The target is a HicB-like antitoxin of toxin-antitoxin system domain-containing protein, and the binder is an antibody Fv with one heavy and one light variable domain, each numbered sequentially along its own chain.

Target sequence: MAKYTIILEPNDPQEGYTIRVPALPGCVTYGRTKKEALARAKEAIEGFIEGLEKAGEPVPEEITPVEMDTVTV

Starting antibody, our first parent: VH: EVQLLESGGGVVQPGGSLRLSCAASGFTKSNLASNWVRQAPGRGLEWVSAIFRSSGLTYYADSVKGRFTISRDNSKNTLYLQMNSLRAEDTAVYYCAKDKLKRYKGLVYFLMAYWGQGTLVTVSS VL: DIVMTQSPLSLPVTPGEPASISCRSSQSLLLLKGINLLDWYLQKPGQSPQLLIYLASKRASGVPDRFSGSGSGTDFTLKISRVEAEDVGVYYCMQNLEIRQTFGQGTRLEIK

Here is the predicted structure of the unmutated complex.
């Protein structure tokens, strides 16, 4: 049972969210609401992992949580 | 080869209930979201309900919310639609449809790519 | 709820001639640059619906290249460059932005 950090990015000028998964580059999904986006993210991550397994590719794991921070410039 | 076969349609009086089934075969894993889509005689397509394979979250069209319940039995690879409080306007051919995931420019996109033959539900006195 | 409006609803076409079907959504279906969450389906007489175009412009597997989709935001078009007898049926656009998907009313393409 693996956990994957997601990033919800509000779409602009559209309503809704795009979801990126840092540990799974190329796994992007979306939703009109946060709730819909999170629901799609679970399905998309599992589908992406199944695709890697079917291709015989290693499945990246997220051993520790990704951190978010800011830097003033 | 992916195959979907609906069953459980029939004639029922207004206020009655029916349970539709959709048997799926040819899927390597049953990881696809599943949908019900209906078509009234001589009318267009109407999406009715979906259940996500992994989360089990369910979604309904407003026209059926509170009356219809989508469910699944993963051990039997079967999708169900429990229809209660049926009305004349629920008369339709009911299709099950399963999503296929496609990737395009990084987007994981959900498509209703697999469709059954449909089962007829008639609600009449 | 996103309303999908198609025109025309009936489209008689002479074989070999082009056809064009319009679809308009009540809300923008543009997700990202070049990505619009609109799919097209064809239902041939006596058959189940089949996926024709996805993401506004991508042909599904096995779909001939005489079919093309275009448009962005709220306005979308399906074109058939040369209509053939096998193209008869009802064409539906569908928004796939919301999980609660909605179809247009359908456009019946007929050979005149």
């Amino acid at each position: 049972m693996a956990k994957y950090t997601i990033i919800l990015e509000p779409n602009d000028p559209q309503e809704g969210y795009t979801i990126r998964v840092p540990a799974l580059p190329g796994c992007v999904t979306y939703g009109r609401t946060k709730k819909e986006a999170l629901a799609r993210a679970k399905e998309a991550i599992e589908g992406f992992i199944e695709g890697l397994e079917k291709a015989g590719e290693p499945v990246p794991e997220e051993i520790t949580p990704v951190e978010m921070d800011t830097v003033t410039v | 080869e992916v195959q979907l076969l609906e069953s459980g349609g029939g004639v029922v009086q207004p206020g009655g209930s029916l349970r539709l089934s959709c048997a799926a075969s040819g899927f390597t894993k049953s990881n696809l979201a599943s949908n019900w889509v209906r078509q009234a005689p001589g009318r267009g397509l109407e999406w009715v309900s979906a259940i996500f394979r992994s989360s089990g979250l369910t979604y309904y069209a407003d026209s059926v919310k509170g009356r219809f319940t989508i469910s699944r039995d993963n051990s039997k690879n079967t999708l169900y639609l429990q229809m209660n409080s049926l009305r004349a306007e629920d008369t339709a051919v009911y299709y099950c449809a399963k999503d296929k995931l496609k990737r395009y420019k990084g987007l994981v996109y959900f498509l209703m790519a697999y469709w059954g033959q449909g089962t007829l539900v008639t609600v009449s006195s | 709820d996103i309303v999908m409006t198609q025109s025309p609803l009936s489209l008689p076409v002479t074989p070999g001639e082009p056809a064009s079907i319009s679809c308009r959504s009540s809300q923008s279906l543009l997700l990202l640059k070049g990505i619009n969450l609109l799919d097209w389906y064809l239902q041939k007489p006596g058959q189940s619906p089949q996926l024709l175009i996805y993401l506004a412009s991508k042909r599904a597997s096995g779909v001939p290249d005489r079919f093309s989709g275009s448009g962005s935001g709220t306005d979308f078009t399906l074109k058939i460059s040369r209509v053939e007898a096998e193209d008869v049926g009802v064409y539906y656009c569908m928004q796939n932005l919301e999980i609660r998907q909605t179809f247009g009313q359908g456009t019946r393409l007929e050979i005149k």

Every structure and every binding outcome discussed here comes from a computational prediction, not from a laboratory measurement.

We begin with heavy L32→R, in CDR-H1. In the parent, L32 makes no lasting contact with the target. Following this mutation, predicted binding is enhanced, and the mutant becomes the new parent. The arginine forms salt bridges with the target's E43 and E46, hydrogen-bonds to the backbone of E43, and lies against G47. The likely reason is charge: a positive side chain now faces an acidic stretch of target helix, where leucine had nothing to offer.

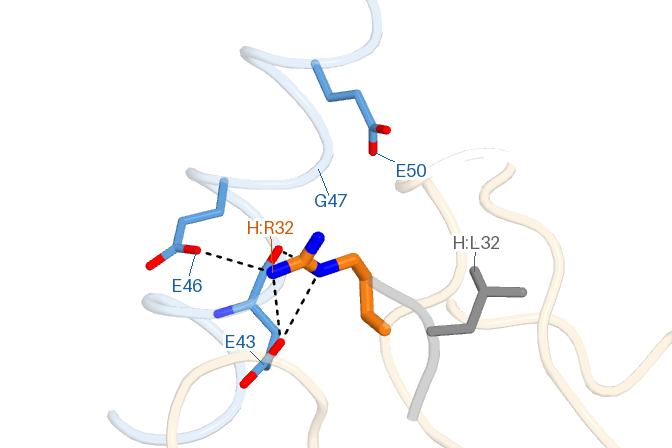
Close-up of heavy L32→R, old side chain gray and new one orange, with target residues E43, E46, G47 and E50 in blue. Throughout, dashed lines are the polar contacts of just the one model drawn; only those that persist from model to model count as bonds in the text.

The next mutant carries two mutations, heavy L107→F in CDR-H3 and light L97→R in CDR-L3. Heavy L107 touches the target's V28 and Y30; light L97 covers R32, while its backbone hydrogen-bonds to R40. After the pair of changes, the binder is predicted to hold on to the target far more loosely than the parent does, so the parent stays. F107 now only grazes V28. R97 keeps the backbone bond to R40 and its side chain reaches the backbone of E15, but it no longer covers R32. Placing a positive charge near the target's own arginine probably doesn't help, though the pair can't be split into separate costs.

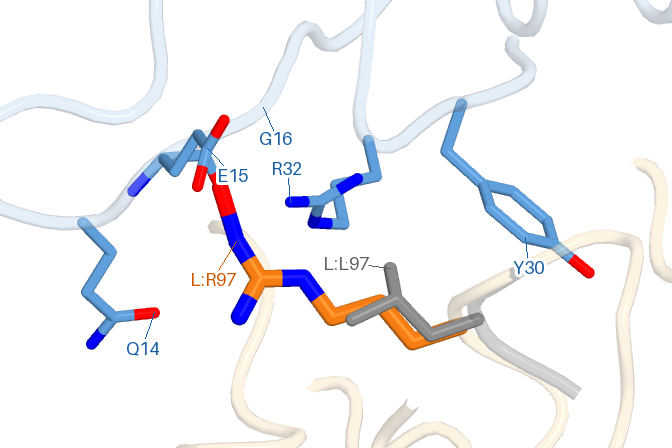
Close-up of light L97→R with target residues Q14, E15, G16, Y30 and R32.

Now a single light-chain mutation, I99→A in CDR-L3. I99 rests against the target's E36 and hydrogen-bonds to it through its backbone. In the I99→A mutant, the predicted bond with the target is far weaker than in the parent, which is retained. The model finds no reliable placement for A99, so there are no new contacts to read. Our inference is simply size: alanine has too little side chain to replace what isoleucine covers.

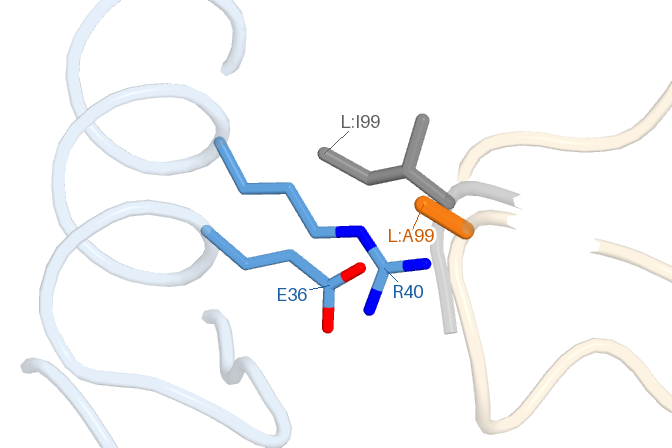
Close-up of light I99→A with target residues E36 and R40.

Three light-chain mutations come together next: L31→I and L32→P in CDR-L1, and N96→S in CDR-L3. In the parent, L31 sits against the target's Y30, L32 just brushes T18, and the backbone of N96 hydrogen-bonds to Y30. This triple form is predicted to grip the target far more tightly, and it becomes the parent. I31 keeps its place on Y30, P32 gains contact with N11 and Q14, and the backbone of S96 now bonds to R40. Light L97 also reaches Y30, while heavy L107 and Y109 give up contacts there. The light chain seems to settle better on the target, but the three changes arrive as a set and none can claim the gain.

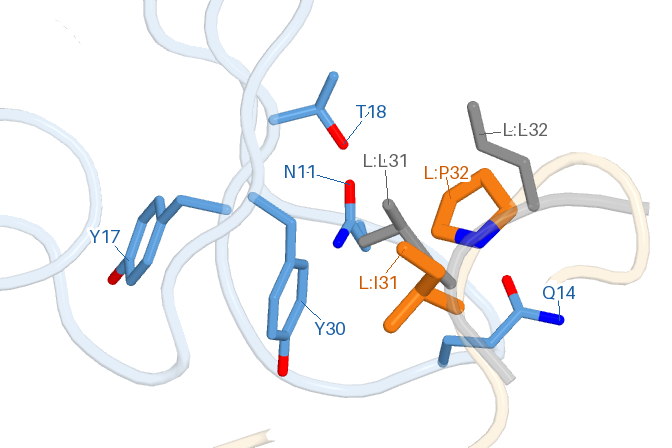
Close-up of light L31→I and L32→P with target residues N11, Q14, Y17, T18 and Y30.

Next we pair heavy S30→R, in CDR-H1, with light P32→L, which restores the starting residue at that position. Heavy S30 hydrogen-bonds to the target's E50 through both backbone and side chain; light P32 touches N11 and Q14. With both mutations in place, the target is predicted to be engaged far worse than by the parent, which we keep. R30 does gain a salt bridge with E50, but it also sits close to K54, another positive charge. L32 shifts its contact to T18. Repulsion from K54 may offset the new salt bridge, and the loss of proline may matter too; this mutant can't tell us which dominates.

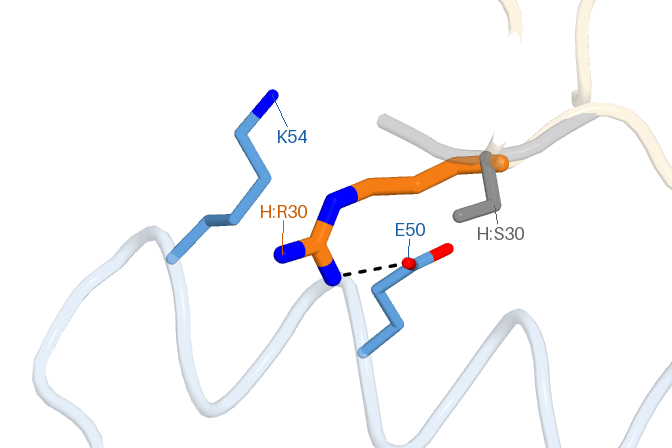
Close-up of heavy S30→R with target residues E50 and K54.

We return to heavy position 32 with R32→Y. The parent's arginine bridges to the target's E43, E46 and E50, bonds to the backbone of E43, and lies against G47. Binding to the target after R32→Y is tentatively predicted to be reduced, and the parent stands. The tyrosine merely skims E50. Heavy R53 picks up a salt bridge with E50, but evidently not enough to compensate. Tyrosine is large, yet it carries no positive charge to answer the glutamates, which is the probable reason.

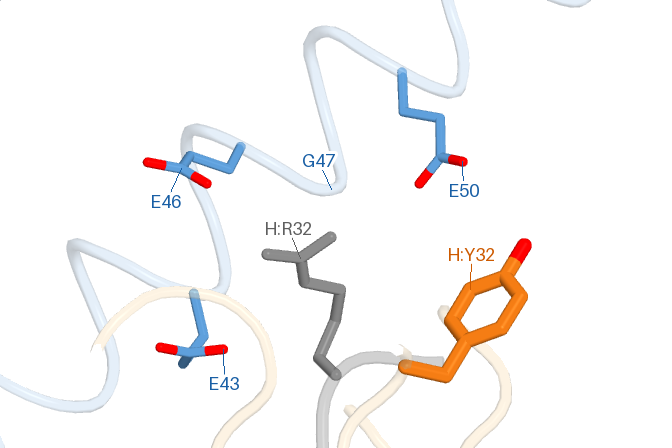
Close-up of heavy R32→Y with target residues E43, E46, G47 and E50.

Heavy V108→I tests the middle of CDR-H3. V108 packs into the target's C27 and A44, and its backbone pairs with the backbone of V28. Following this mutation, predicted binding is essentially unaltered, so the parent carries on. I108 makes the very same contacts. The two side chains are both aliphatic and differ by one carbon, and the site apparently accommodates either.

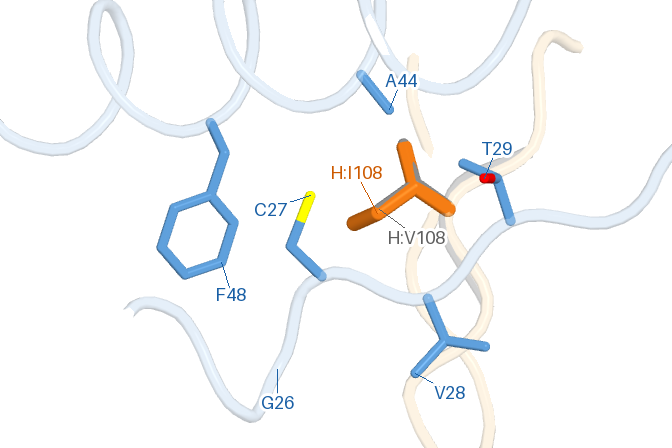
Close-up of heavy V108→I with target residues G26, C27, V28, T29, A44 and F48.

In CDR-H2 we take heavy S54→V. The serine sits on the target's K42, hydrogen-bonds through its side chain to E43 and E46, and makes a further backbone bond to E43. After this mutation, the binder is predicted to hold on to the target far more loosely than the parent, which remains in place. V54 keeps the backbone bond and lies against K42, E43 and E46, but a valine side chain can't hydrogen-bond. Losing that polar link to two glutamates plausibly contributes, although the size of the drop is more than the contacts alone establish.

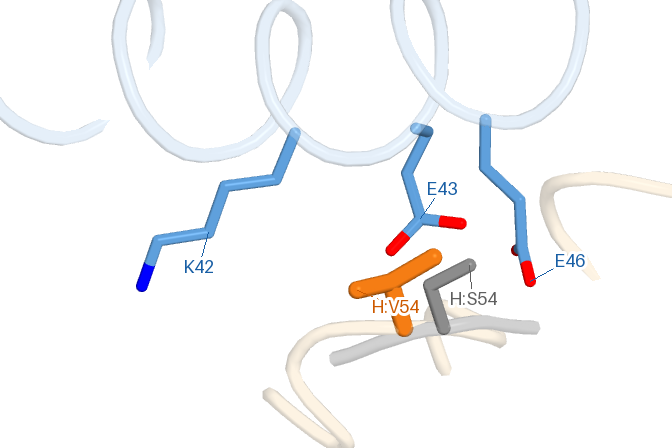
Close-up of heavy S54→V with target residues K42, E43 and E46.

A triple mutant follows: heavy R32→Y, heavy V108→I and light E98→D. We know what the parent's R32 and V108 touch; light E98, in CDR-L3, forms a salt bridge with the target's R32. In this triple mutant, the predicted bond is far weaker than in the parent, which is kept. None of the three new residues gets a dependable placement, so the contacts explain nothing. V108→I alone is neutral and R32→Y alone is costly, so the extra loss may involve E98→D or the combination.

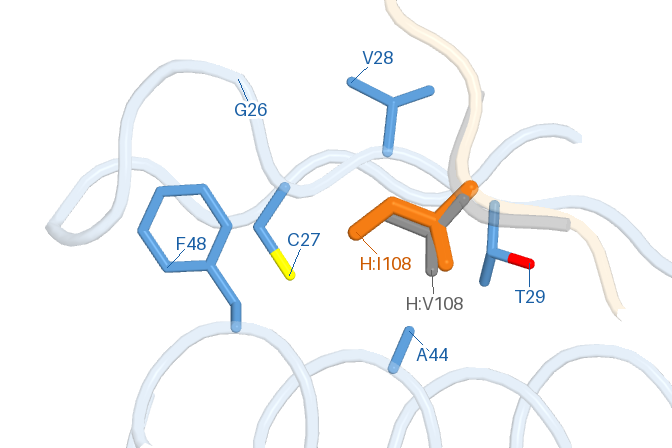
Close-up of heavy V108→I, from the triple mutant, with target residues G26, C27, V28, T29, A44 and F48.

Heavy F110→Y, in CDR-H3, adds a single hydroxyl. F110 lies against the target's R40, E43 and A44. The F110→Y form is predicted to grip the target far less tightly, and the parent survives. Y110 does gain a hydrogen bond to the backbone of E43 and stays on E43 and A44, but it leaves R40. The likely lesson is that a polar group is poorly suited to this largely nonpolar contact, and that one new hydrogen bond needn't repay the disturbance.

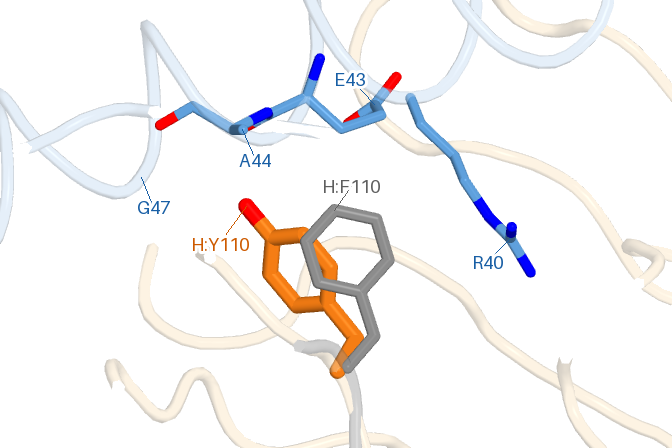
Close-up of heavy F110→Y with target residues R40, E43, A44 and G47.

Heavy R103→K keeps the charge but changes the head group. R103, in CDR-H3, covers the target's F48 and hydrogen-bonds to the backbone of G26. With this mutation in place, the target is predicted to be engaged about as well as by the parent, so we change nothing. K103 still covers F48 but drops the bond to G26. A long, positively charged chain over F48 seems sufficient here, and the lost bond appears to matter little.

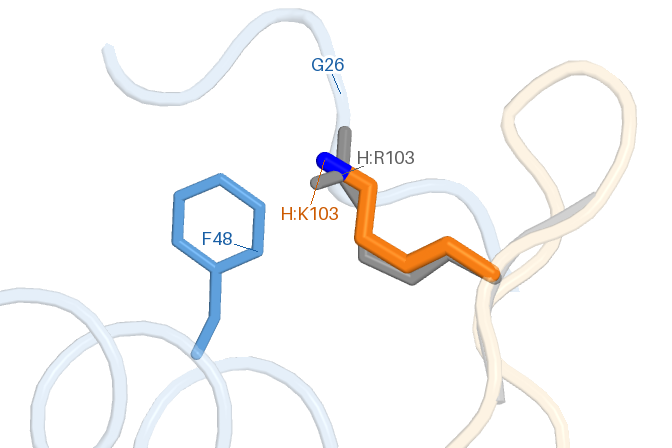
Close-up of heavy R103→K with target residues G26 and F48.

The next mutant joins heavy S30→V to heavy L107→I. S30 bonds to the target's E50 as before, and L107 now rests on T29. Binding to the target after these two mutations is tentatively predicted to be reduced; the parent holds. V30 lies against G47 and E50 but forfeits the hydrogen bonds, and I107 moves to V28. Heavy S54 also loses its side-chain bond to E43, and R103 its contact with F48. Exchanging a polar residue for a greasy one beside a glutamate is a reasonable suspect, but L107→I shares the blame.

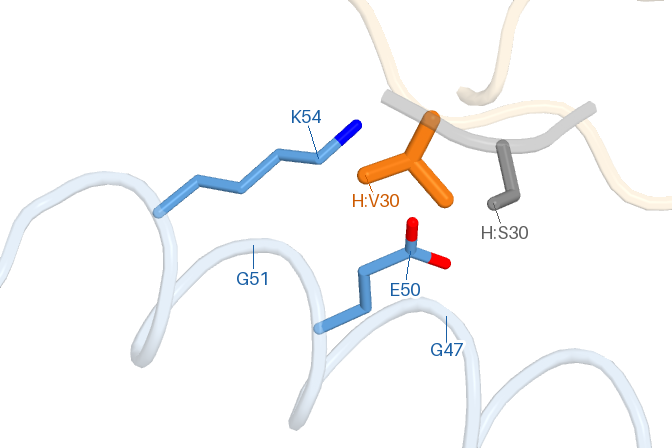
Close-up of heavy S30→V, the old binder laid onto the new pose, with target residues G47, E50, G51 and K54.

Heavy position 32 comes up again, this time as R32→H, against the same salt bridges to the target's E43, E46 and E50. Following this mutation, predicted binding is reduced, and the parent stays. H32 finds no lasting contact at all, and heavy F110 loses its hold on R40. Histidine is shorter than arginine and mostly uncharged at neutral pH, so it probably can't serve the glutamates in the same way.

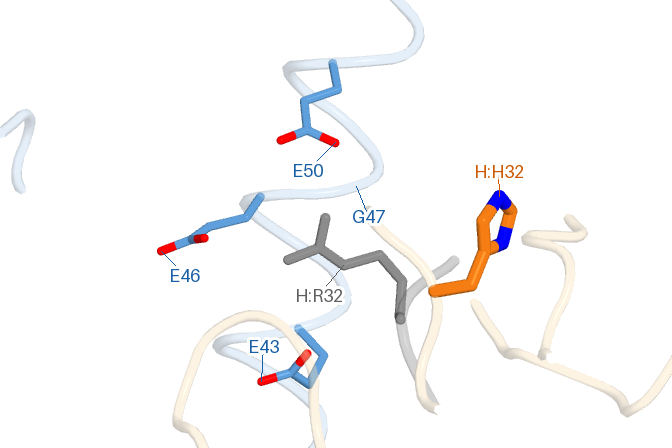
Close-up of heavy R32→H with target residues E43, E46, G47 and E50.

Now heavy R32→Y is combined with light E98→D, without the change at 108. The parent's E98 covers the target's R32 and bridges to it. After the two mutations, the binder is predicted to hold on to the target far more loosely than the parent, which is retained. Y32 touches only G47. D98 keeps its salt bridge with R32 but now lies close to E36, a like charge. Since R32→Y alone costs less, the shorter acid probably adds a penalty of its own, at least in this setting.

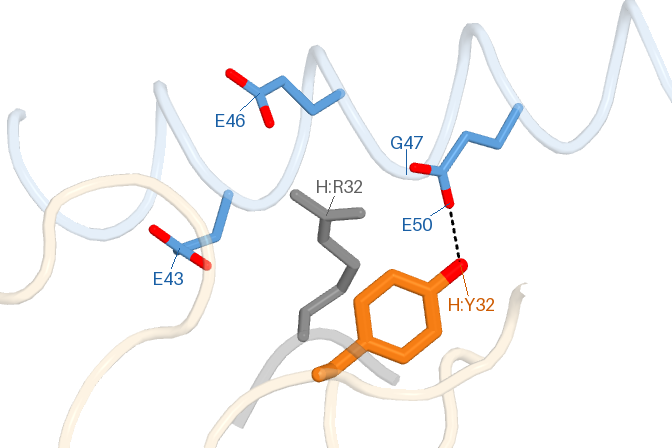
Close-up of heavy R32→Y, from the double mutant, with target residues E43, E46, G47 and E50.

Heavy F52→V, in CDR-H2, is paired with heavy V108→Y. F52 lies against the target's A39 and E43; V108 occupies its place by C27 and A44. In this double mutant, the predicted bond is far weaker than in the parent, which remains. Neither new residue is placed with confidence, so no contacts account for the result. One side chain shrinks and the other grows, and either could upset the fit.

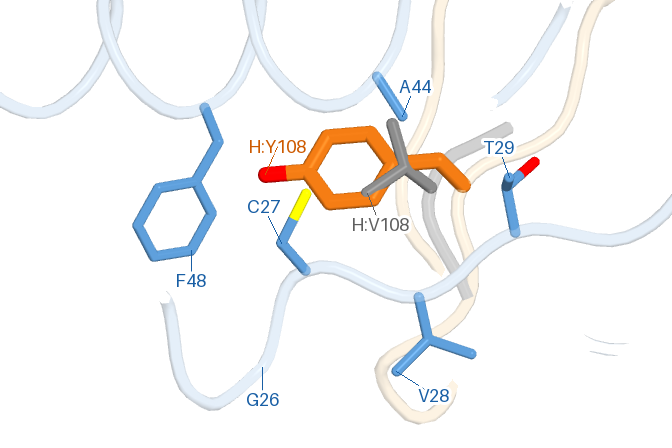
Close-up of heavy V108→Y with target residues G26, C27, V28, T29, A44 and F48.

Two more CDR-H3 mutations come as a pair: heavy K102→V and heavy G106→N. K102 has no settled contact with the target, while G106 pairs backbone to backbone with V28. The double mutant is predicted to grip the target more tightly, and it becomes the parent. V102 still touches nothing, whereas N106 keeps the backbone pairing and adds side-chain contact with G26 and V28. That added contact is the visible candidate for the gain, but a contribution from V102 can't be excluded.

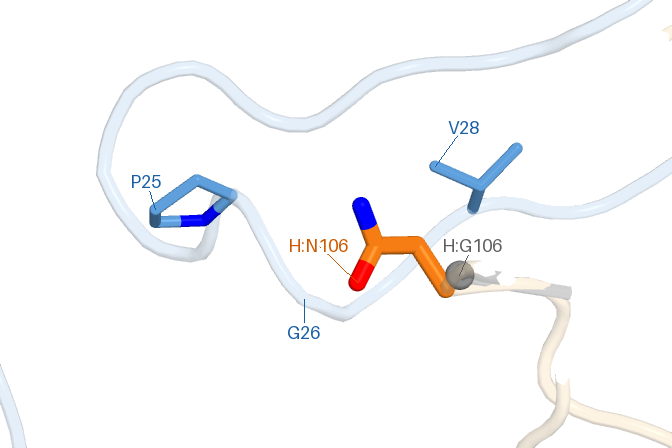
Close-up of heavy G106→N with target residues P25, G26 and V28.

Finally, heavy K29→S, heavy S54→V and light L97→I are made together. K29 lies against the target's E50, S54 has its bonds to E43 and E46, and L97 covers Y30 and R32. With all three in place, the target is predicted to be engaged about as well as by the parent, which therefore stays. S29 only grazes E50 and K54, V54 loses its side-chain bonds, and I97 reproduces leucine's contacts. Heavy R53 gains a backbone bond to E43, which may help to balance the losses. So S54→V, so costly alone, can be tolerated in other company.

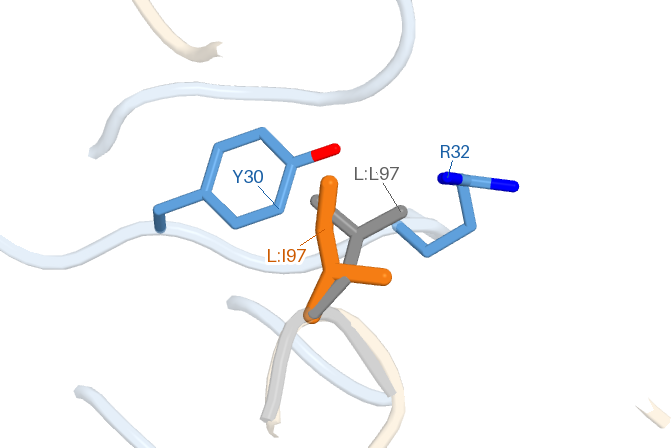
Close-up of light L97→I with target residues Y30 and R32.

The best design overall is thus the parent carrying heavy V102 and N106, together with the earlier heavy R32 and light I31, P32 and S96. It is predicted to bind far better than the starting antibody.

Final sequence: VH: EVQLLESGGGVVQPGGSLRLSCAASGFTKSNRASNWVRQAPGRGLEWVSAIFRSSGLTYYADSVKGRFTISRDNSKNTLYLQMNSLRAEDTAVYYCAKDKLVRYKNLVYFLMAYWGQGTLVTVSS VL: DIVMTQSPLSLPVTPGEPASISCRSSQSLLIPKGINLLDWYLQKPGQSPQLLIYLASKRASGVPDRFSGSGSGTDFTLKISRVEAEDVGVYYCMQSLEIRQTFGQGTRLEIK

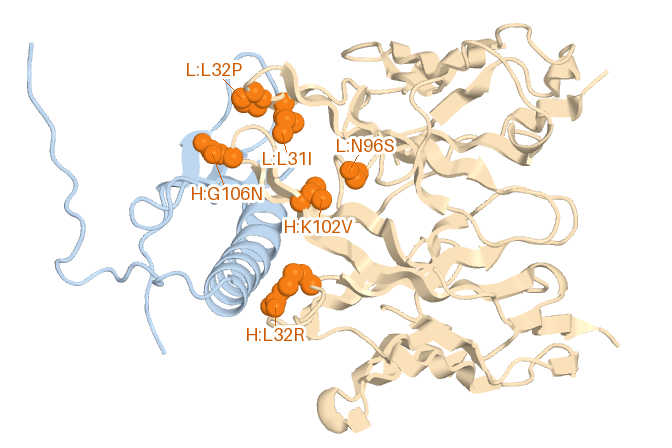
The whole final complex, target pale blue and binder pale orange, with side chains that differ from the start shown as orange spheres.

What, then, do the predictions favor against this target? Its helix presents E43, E46 and E50, and heavy position 32 wants an arginine there: leucine, tyrosine and histidine all fare worse in single comparisons. Nearby, serine is the safer choice at heavy 54, and probably at heavy 30, where both replacements lose but always in company.

In CDR-H3, keep phenylalanine at 110 and avoid the extra hydroxyl of tyrosine. Position 108 wants a compact aliphatic residue, valine or isoleucine; position 103 wants a long positive one, arginine or lysine. Asparagine at 106 looks favorable, though it is tested only alongside V102. A large aromatic at heavy 52 is a sensible default, but its one replacement is confounded.

On the light chain, hold isoleucine at 99, since alanine is costly. Position 97 suits leucine or isoleucine near the target's Y30 and R32, and arginine there is a doubtful choice. Glutamate at 98 seems preferable to aspartate. I31, P32 and S96 are best carried as a set until someone separates them. Above all, match charge to the acidic helix, keep positive side chains away from the target's R32 and K54, and don't assume that a new hydrogen bond or salt bridge will pay for the contacts it displaces.